A nanobody against Archaeoglobus fulgidus AF_1994

The nanobody covers a surface of helices, strands and loops on AF_1994, an uncharacterized protein. CDR1 and CDR3 each meet a hydrophobic patch, while CDR2 makes polar contacts with a loop and a glutamate.

Target: SVTVGHTTVYYTNVPDAKAEVLAGYLQEEFGFTSDTDILLSMSGNEYEVRIPSSYSSPSEVEESFKVYFALLASRVSEEVFFGSPVKLVLVTHQNDELFAVKNQYSFEKAGRVFVYFKGVDREQAFNLANYLESLVGENYDWDVIFEQSEGVYHVVPFVGINDASELTPEMENSYQSMATELEDVLGGDVVVHLVNFEGYEVAAFEG

Starting binder: QGQLVESGGGLVQPGGSLRLSCADAGSTFTSYYMAWYRQAPGKERELVARITSGDSTNYADFVKGRFTISRDNAKSTLYLQMNSLKPEDTAMYYCARVRYSGSSFGYDYWGQGTRVTVSA

The two are predicted to dock like this:
């Protein structure tokens, strides 16, 4: 096993250095203050990371946490395992499975703007991250999904509103301007989709 | 450094009022909810009130209309108006940026807190 802070990784079929990077990543991500045991294994080309929690049953896991956990799988894949397939498994303290996700996206960032991308070039994801950071500053936390479908770029920022009834004219103007400017940044047709933290779309803006 | 800074706490008699403030270097592109949490000695931190970027609010049941969360976007400031204070409201009060909920994990960004004491 390997320990960083309060995070101990027990591993099989994984190099020591990878287990240590994972321990450090999860210690920083979750800020564990109590000793926490992570199980890491590899079968074929897929890494499995089992993360204990205080949840007792699947129904206790909030929908917004499931969204977060899915994004984390993509960050772990990219930042720890060089883009290799990753399965994150949320477990009880008795190691009973509560919820599992696999990485769906590659990952790029600028400051604290995190871009989760699929079907687009890494350079475009980097350009998107930099553009968004230029709008909000280097200390602004923002998760954004970025993909291409049928010749259209889909930019999906997570936003702090519950539904469409909360949109203000200022928000509409700002996101419409963003959609328009992104067509120049990305070199094609763009739709910006605002999603809430449960993953439901609340508005869309065509560039 | 987008650090949250709370103020406005203090000592007050039961039935009194306080207004807590939280300075946040905000943007028109808000990617989080804002919230107030509290933690009494020997107890776990609990949600008091939450406000979305569209000004939709939620309150814990114990608030029962006594507190009001609001914000002023021009000043990048979050407020908690607390009226009809009770000794049970004695706690450290924290401003937070909240995104994904997770009762087993603390990944919200927190301020340092401001103390409220309600003493007979």
């Amino acid at each position: 096993s390997v320990t960083v802070g309060h995070t101990t990784v027990y591993y099989t079929n994984v190099p020591d250095a990878k287990a240590e990077v994972l321990a450090g990543y999860l210690q920083e991500e979750f800020g564990f203050t109590s000793d926490t045991d992570i199980l890491l294994s590899m079968s074929g080309n897929e890494y499995e990371v089992r993360i204990p929690s205080s949840y007792s049953s699947p129904s206790e896991v909030e929908e917004s946490f499931k969204v977060y956990f899915a994004l984390l799988a993509s960050r772990v894949s990219e930042e720890v395992f060089f883009g290799s397939p990753v399965k994150l498994v949320l477990v009880t303290h008795q190691n009973d499975e509560l919820f599992a996700v696999k990485n769906q996206y590659s990952f790029e960032k600028a400051g604290r703007v995190f871009v989760y991308f699929k079907g687009v070039d890494r350079e475009q994801a980097f350009n998107l991250a930099n553009y968004l950071e230029s709008l909000v500053g280097e200390n602004y936390d923002w998760d954004v999904i970025f993909e291409q479908s049928e010749g259209v770029y889909h930019v999906v920022p997570f936003v702090g509103i519950n539904d469409a009834s909360e949109l203000t004219p200022e928000m509409e103007n700002s996101y419409q301007s963003m959609a328009t400017e992104l067509e120049d940044v990305l070199g094609g047709d763009v739709v910006v989709h605002l999603v809430n933290f449960e993953g439901y779309e609340v508005a869309a803006f065509e560039g | 450094q987008g650090q949250l800074v709370e103020s406005g706490g203090g000592l007050v008699q039961p039935g009194g009022s306080l207004r807590l403030s939280c300075a946040d270097a905000g943007s028109t592109f808000t990617s989080y909810y804002m919230a107030w949490y509290r933690q009494a000695p020997g107890k776990e931190r609990e949600l008091v009130a939450r406000i979305t970027s569209g000004d939709s609010t939620n309150y814990a049941d114990f608030v029962k209309g006594r507190f009001t969360i609001s914000r002023d976007n021009a000043k990048s400031t979050l407020y908690l108006q607390m009226n009809s204070l009770k000794p049970e409201d004695t706690a450290m009060y924290y401003c937070a940026r909240v995104r994904y909920s997770g009762s087993s994990f603390g990944y919200d960004y927190w301020g340092q807190g401001t103390r409220v004491t309600v003493s007979a």

Numbering runs sequentially along each chain, without an antibody scheme. The structures and the effects on binding are a prediction model's presumably reasonable guesses, and none has been measured. Each variant is built on the parent, the best design so far, and all replacements are in the binder.

Is T30S/S101P expected to increase the affinity of the binder for the target?

Prediction: No, a large decrease is expected. In the parent, CDR1's T30 and CDR3's S101 make backbone hydrogen bonds to target G160 and S64, respectively. The variant cannot be placed reliably on the target, so its contacts offer no explanation.

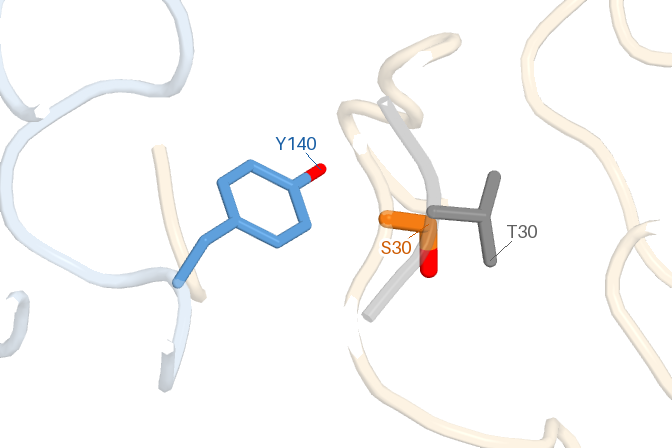
T30S is shown near target Y140, with the old side chain gray, the new one orange and the target blue. In every panel, a dashed line is a polar contact in that particular model; the text goes by what most predictions agree on, which may be fewer bonds.

What is the net effect on binding when the parent is altered to give T30S/Y107T?

Prediction: Probably a net loss. Binder S30 keeps the backbone bond to target G160 and adds contact with M171. In CDR3, Y107 rests against target F65, whereas the smaller threonine only grazes Y68. The lost aromatic packing may outweigh the gain.

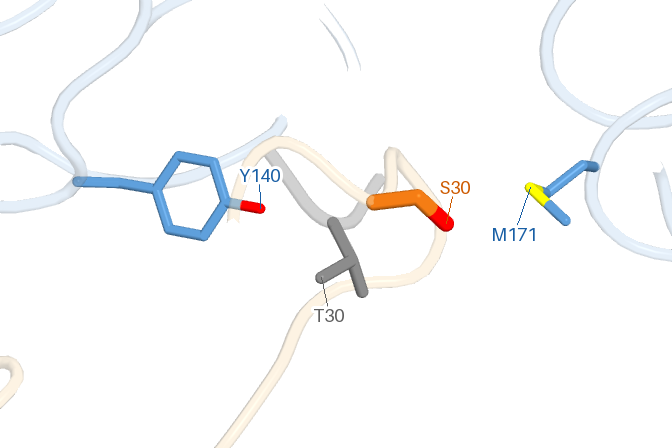
T30S is shown with target Y140 and M171.

Is binding enhanced by the T30S/T52S variant?

Prediction: No, greatly diminished. The parent's T52, in CDR2, hydrogen-bonds to target E166 and packs against it. Serine retains the hydroxyl but lacks a methyl group that may help orient it. With no dependable model of this complex, that remains a guess.

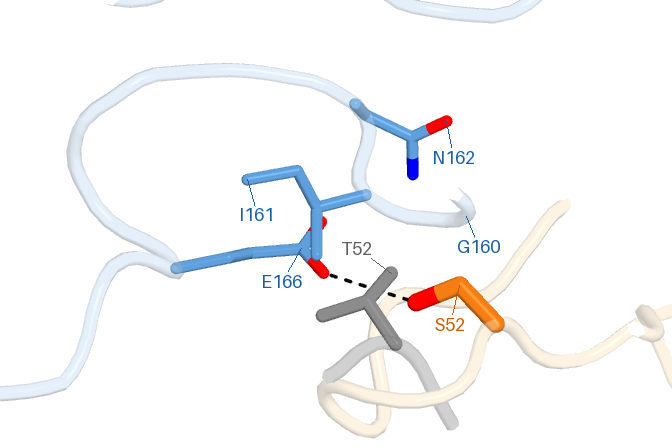
T52S is shown with target G160, I161, N162 and E166.

Which word describes the binding consequence of T30S/Y32F?

Prediction: Decline, probably. Binder residue 32 lies against target Y140 with or without its hydroxyl, and binder S30 again reaches target M171. The nanobody shifts on the target, but these local contacts do not explain the loss.

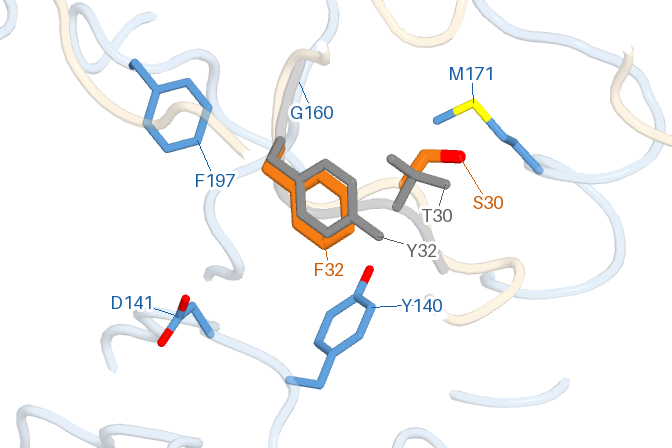
T30S/Y32F is shown with target Y140, D141, G160, M171 and F197.

Would T30S/S31G help or hurt the interaction?

Prediction: Hurt. Binder S31 fits against target Y140 and W142 and hydrogen-bonds to the D141 backbone. Glycine keeps only a backbone bond to target Y140, and neighboring binder S30 loses the bond to target G160. Removing the side chain plausibly loosens this stretch of CDR1.

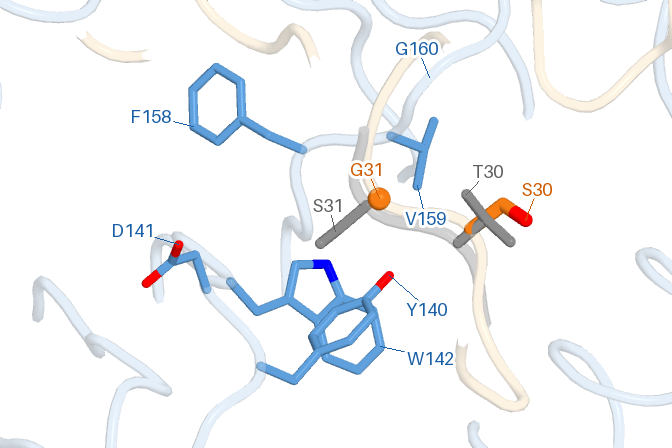
T30S/S31G is shown with target Y140, D141, W142 and G160.

Does T30S/S104R give a better, worse or equivalent binder?

Prediction: A better binder, which becomes the parent. In CDR3, R104 preserves packing with target Y55 and adds a hydrogen bond to S54. Binder S30 bonds to target Y140 as well as G160, and touches M171. Binder T28, F29 and R97 gain hydrogen bonds to target S174, Y175 and N139, respectively. Both loops seem better seated, though neither replacement can be credited alone.

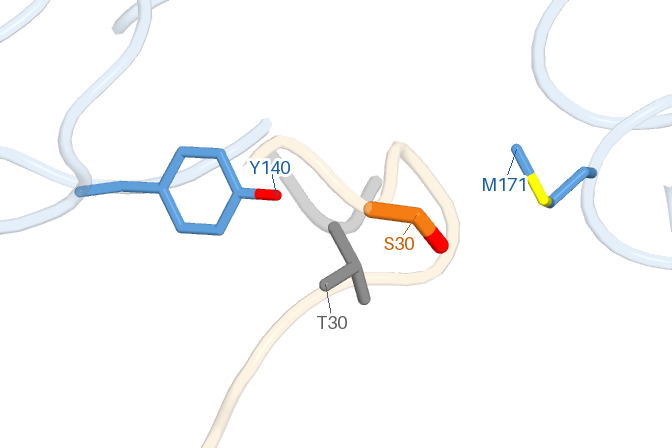
T30S is shown beside target Y140 and M171.

Is F29Y/R104S expected to increase affinity?

Prediction: No, a slight decrease is expected. Either ring at binder position 29 sits among target L135, V136, W142, S174, Y175 and M178, a mostly nonpolar pocket that may disfavor an added hydroxyl. Binder S104 still bonds to target S54, but binder R97 and Y100 lose contact with target N139 and L71. Either replacement could be responsible.

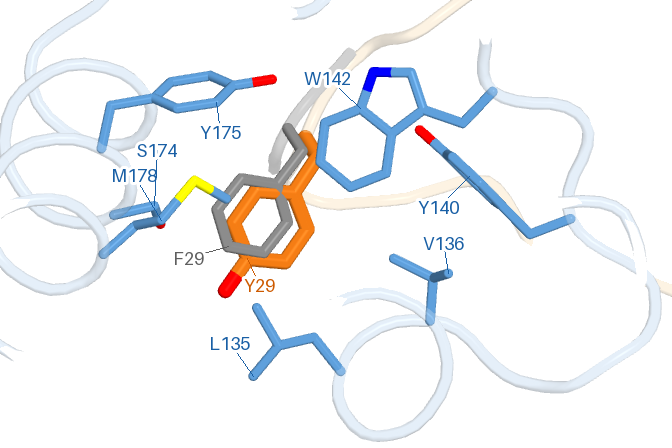
F29Y is shown with target L135, V136, W142, Y175 and M178.

What is the net effect on binding of S30Y/S31D/Y107T?

Prediction: A large net loss. The variant has no trustworthy placement. In the parent, Y107 hardly reaches the target, while S30 and S31 lie close against the target loops carrying Y140 and G160. A bulky tyrosine could crowd that space, and aspartate would bring negative charge near target D141.

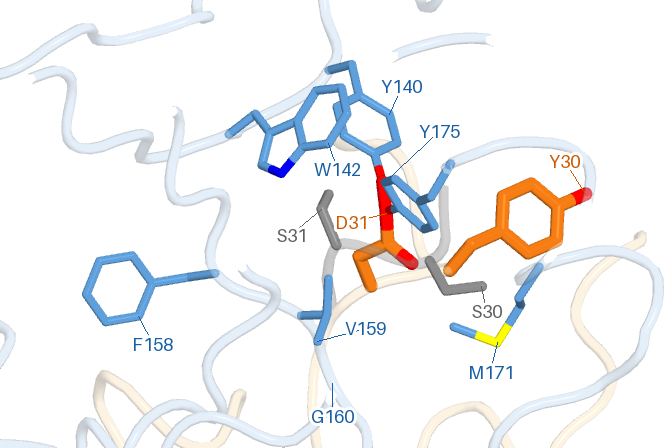
S30Y/S31D is shown with target Y140, W142, G160 and M171.

Is binding enhanced by R104K?

Prediction: No, probably diminished. Lysine keeps the charge and the packing with target Y55, but the bond to target S54 now runs between backbones. Binder T52 and S103 gain contacts, while binder R97 loses target N139 and binder Y100 loses target V67 and L71. The cost may lie in how the rest of CDR3 settles.

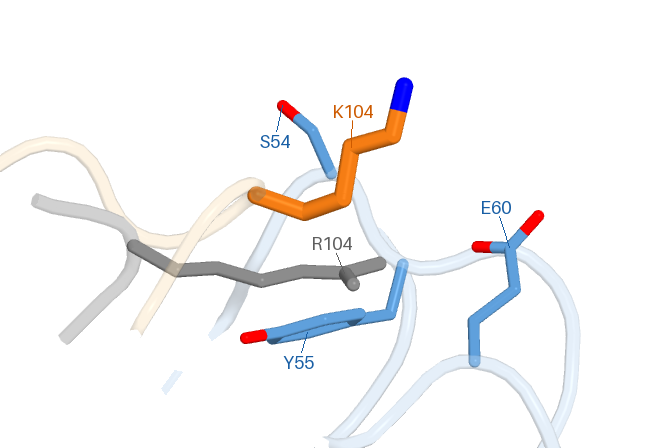
R104K is shown with target S54, Y55 and E60, with the old binder laid onto the new pose.

What does S101P/R104S/Y107T do to binding?

Prediction: Improvement. This variant becomes the parent. Where binder S101 only brushed the surface, proline makes a backbone bond to target S64 and packs against F197. Binder T107 now meets target Y68, and binder F105 gains target L90, although position 104 nearly loses touch.

Relative to the start, this design is T30S/S101P/Y107T. Both T30S/S101P and, less certainly, T30S/Y107T fare worse than the start, so the two CDR3 replacements appear to depend on each other. Perhaps proline favors a loop shape that needs the smaller residue at 107.

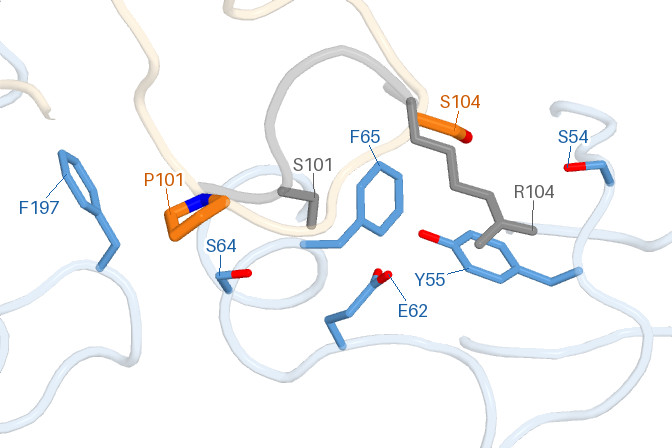
S101P/R104S is shown with target S54, Y55, S64 and F197.

Would S27D/P101S/S104R help or hurt the interaction?

Prediction: Hurt. Binder D27 adds a hydrogen bond to target Y140, but binder T28 and S30 lose theirs to target S174 and Y140. Serine at 101 gives up proline's packing with target F197, and R104 finds no lasting partner on the target. Any benefit of that arginine seems to depend on the surrounding loop.

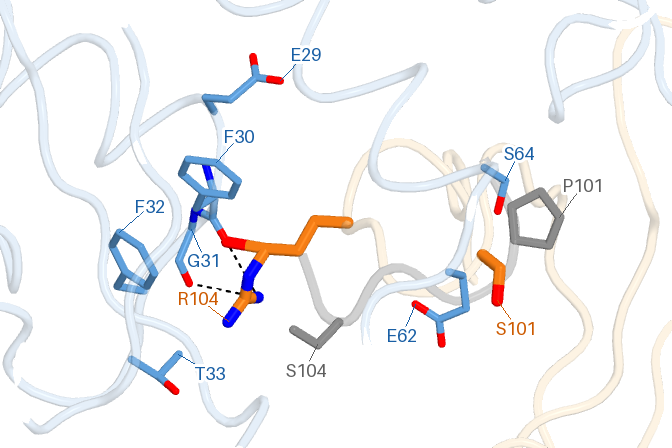
P101S/S104R is shown with target E29, F30, F32, E62 and S64, with the old binder laid onto the new pose.

Is the S104T variant a better, worse or equivalent binder?

Prediction: A worse binder. Threonine packs against target Y55, which serine only skims, and binder G102 gains a backbone bond there. Over in CDR1, however, T28 loses target E170 and S174, and S30 loses its bond to target Y140. A closer fit in one loop may come at another's expense.

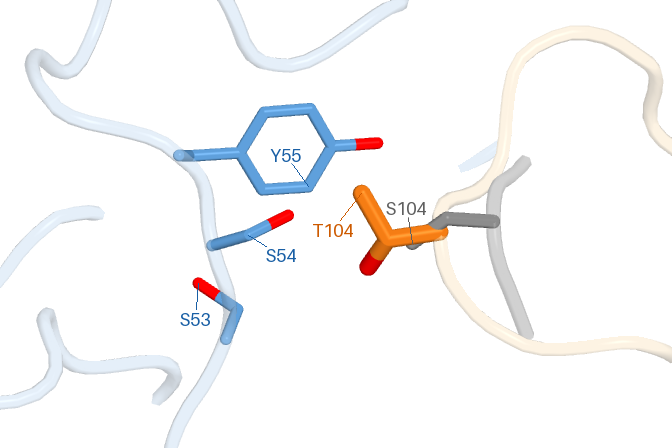
S104T is shown with target S53, S54 and Y55.

Is T28P/G102A expected to increase affinity?

Prediction: Yes, an increase is expected, and both replacements are kept. Binder P28 retains contact with target E170 and trades a hydrogen bond to S174 for packing. Alanine at 102 sets a methyl group against target F65, where glycine made little contact with anything. Both restrict the backbone and may reduce the cost of ordering the loops, but their shares are not separated.

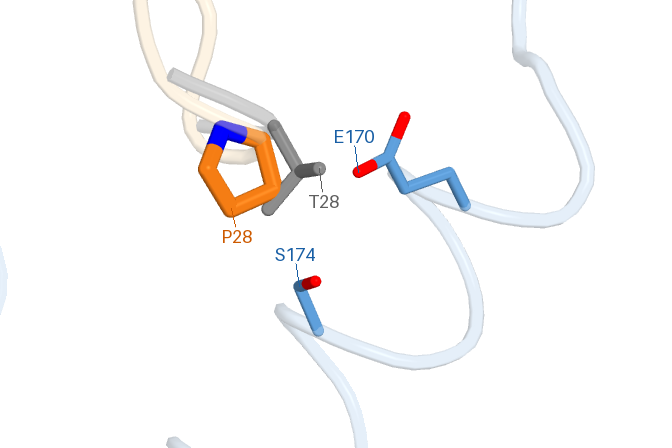
T28P is shown with target E170 and S174.

What is the net effect on binding of S27D/V98I/A102G?

Prediction: A slight net loss. Glycine gives up the packing with target F65, and binder residue 98 remains only loosely near target F197. Binder D27 bonds to target Y140, and CDR1 gains other contacts around it, but binder P28 leaves target E170 and S174 and binder F29 leaves target M178. These exchanges may nearly cancel.

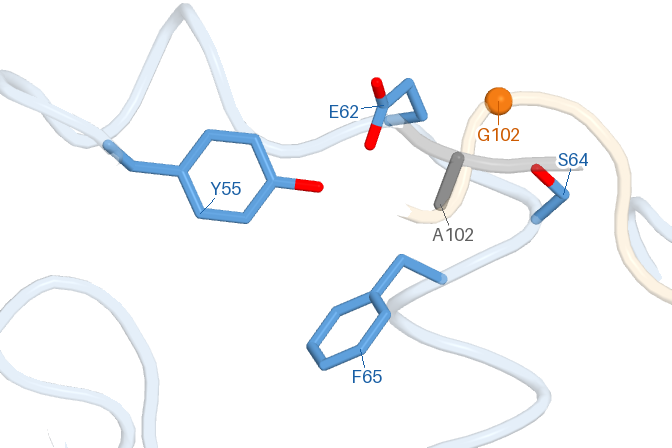
A102G is shown with target Y55, E62, S64 and F65.

Is binding enhanced by P101A/A102G?

Prediction: No, greatly diminished. Binder A101 keeps the backbone bond to target S64 but touches E62 instead of F197, and glycine at 102 holds no stable contact. Binder Y100, S103 and F105 also lose contacts, suggesting a slacker CDR3. The previous variant includes A102G and suffers much less, which hints that losing proline matters, without isolating it.

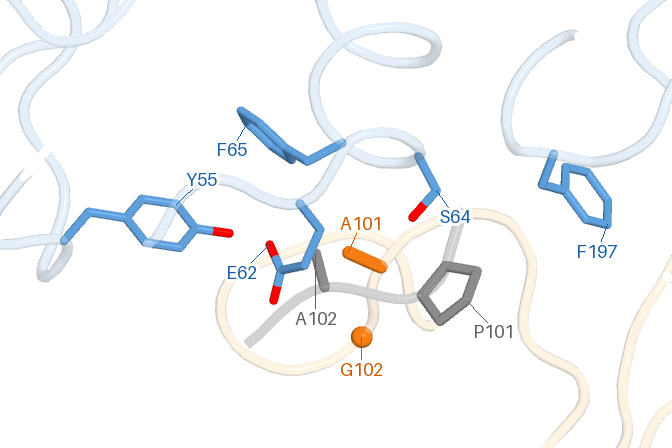
P101A/A102G is shown with target Y55, E62, S64, F65 and F197.

The best design overall carries T28P/T30S/S101P/G102A/Y107T. It is predicted to bind far better than the start, and its interface is modelled with confidence.

Final binder: QGQLVESGGGLVQPGGSLRLSCADAGSPFSSYYMAWYRQAPGKERELVARITSGDSTNYADFVKGRFTISRDNAKSTLYLQMNSLKPEDTAMYYCARVRYPASSFGTDYWGQGTRVTVSA

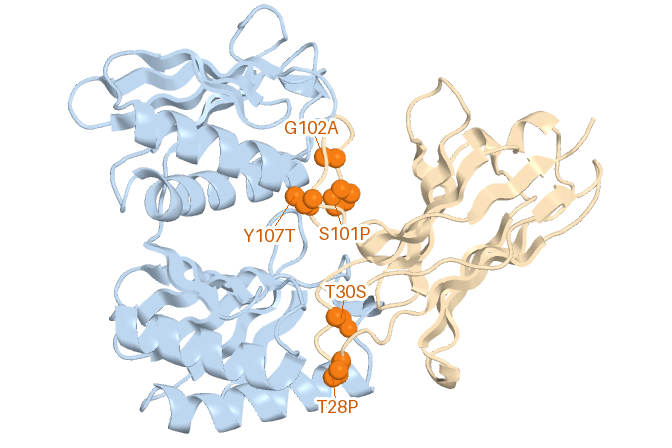
The final complex is shown with the target pale blue, the binder pale orange and side chains that differ from the start as orange spheres.

The predictions favor a binder with aromatic anchors: F29 in the pocket around target W142 and Y175, Y100 against target Y68 and L71, and F105 among target F30, F32 and F65. Binder R99 pairs with target D143, and binder Y33 and T52 hydrogen-bond to target N162 and E166. Of these positions only 29 and 52 are varied, so the case for the others rests on contacts alone.

Around the anchors, the predictions favor small polar serines at binder positions 30 and 31, proline at 28 together with alanine at 102, and proline at 101 together with threonine at 107. In that CDR3, serine suits position 104 better than threonine. They disfavor variants that strip the side chain from 31, bring bulk and negative charge to 30 and 31, or make 101 and 102 more flexible. Variants that gain a local contact while drawing binder residue 28 away from target E170 and S174 are also expected to bind less well.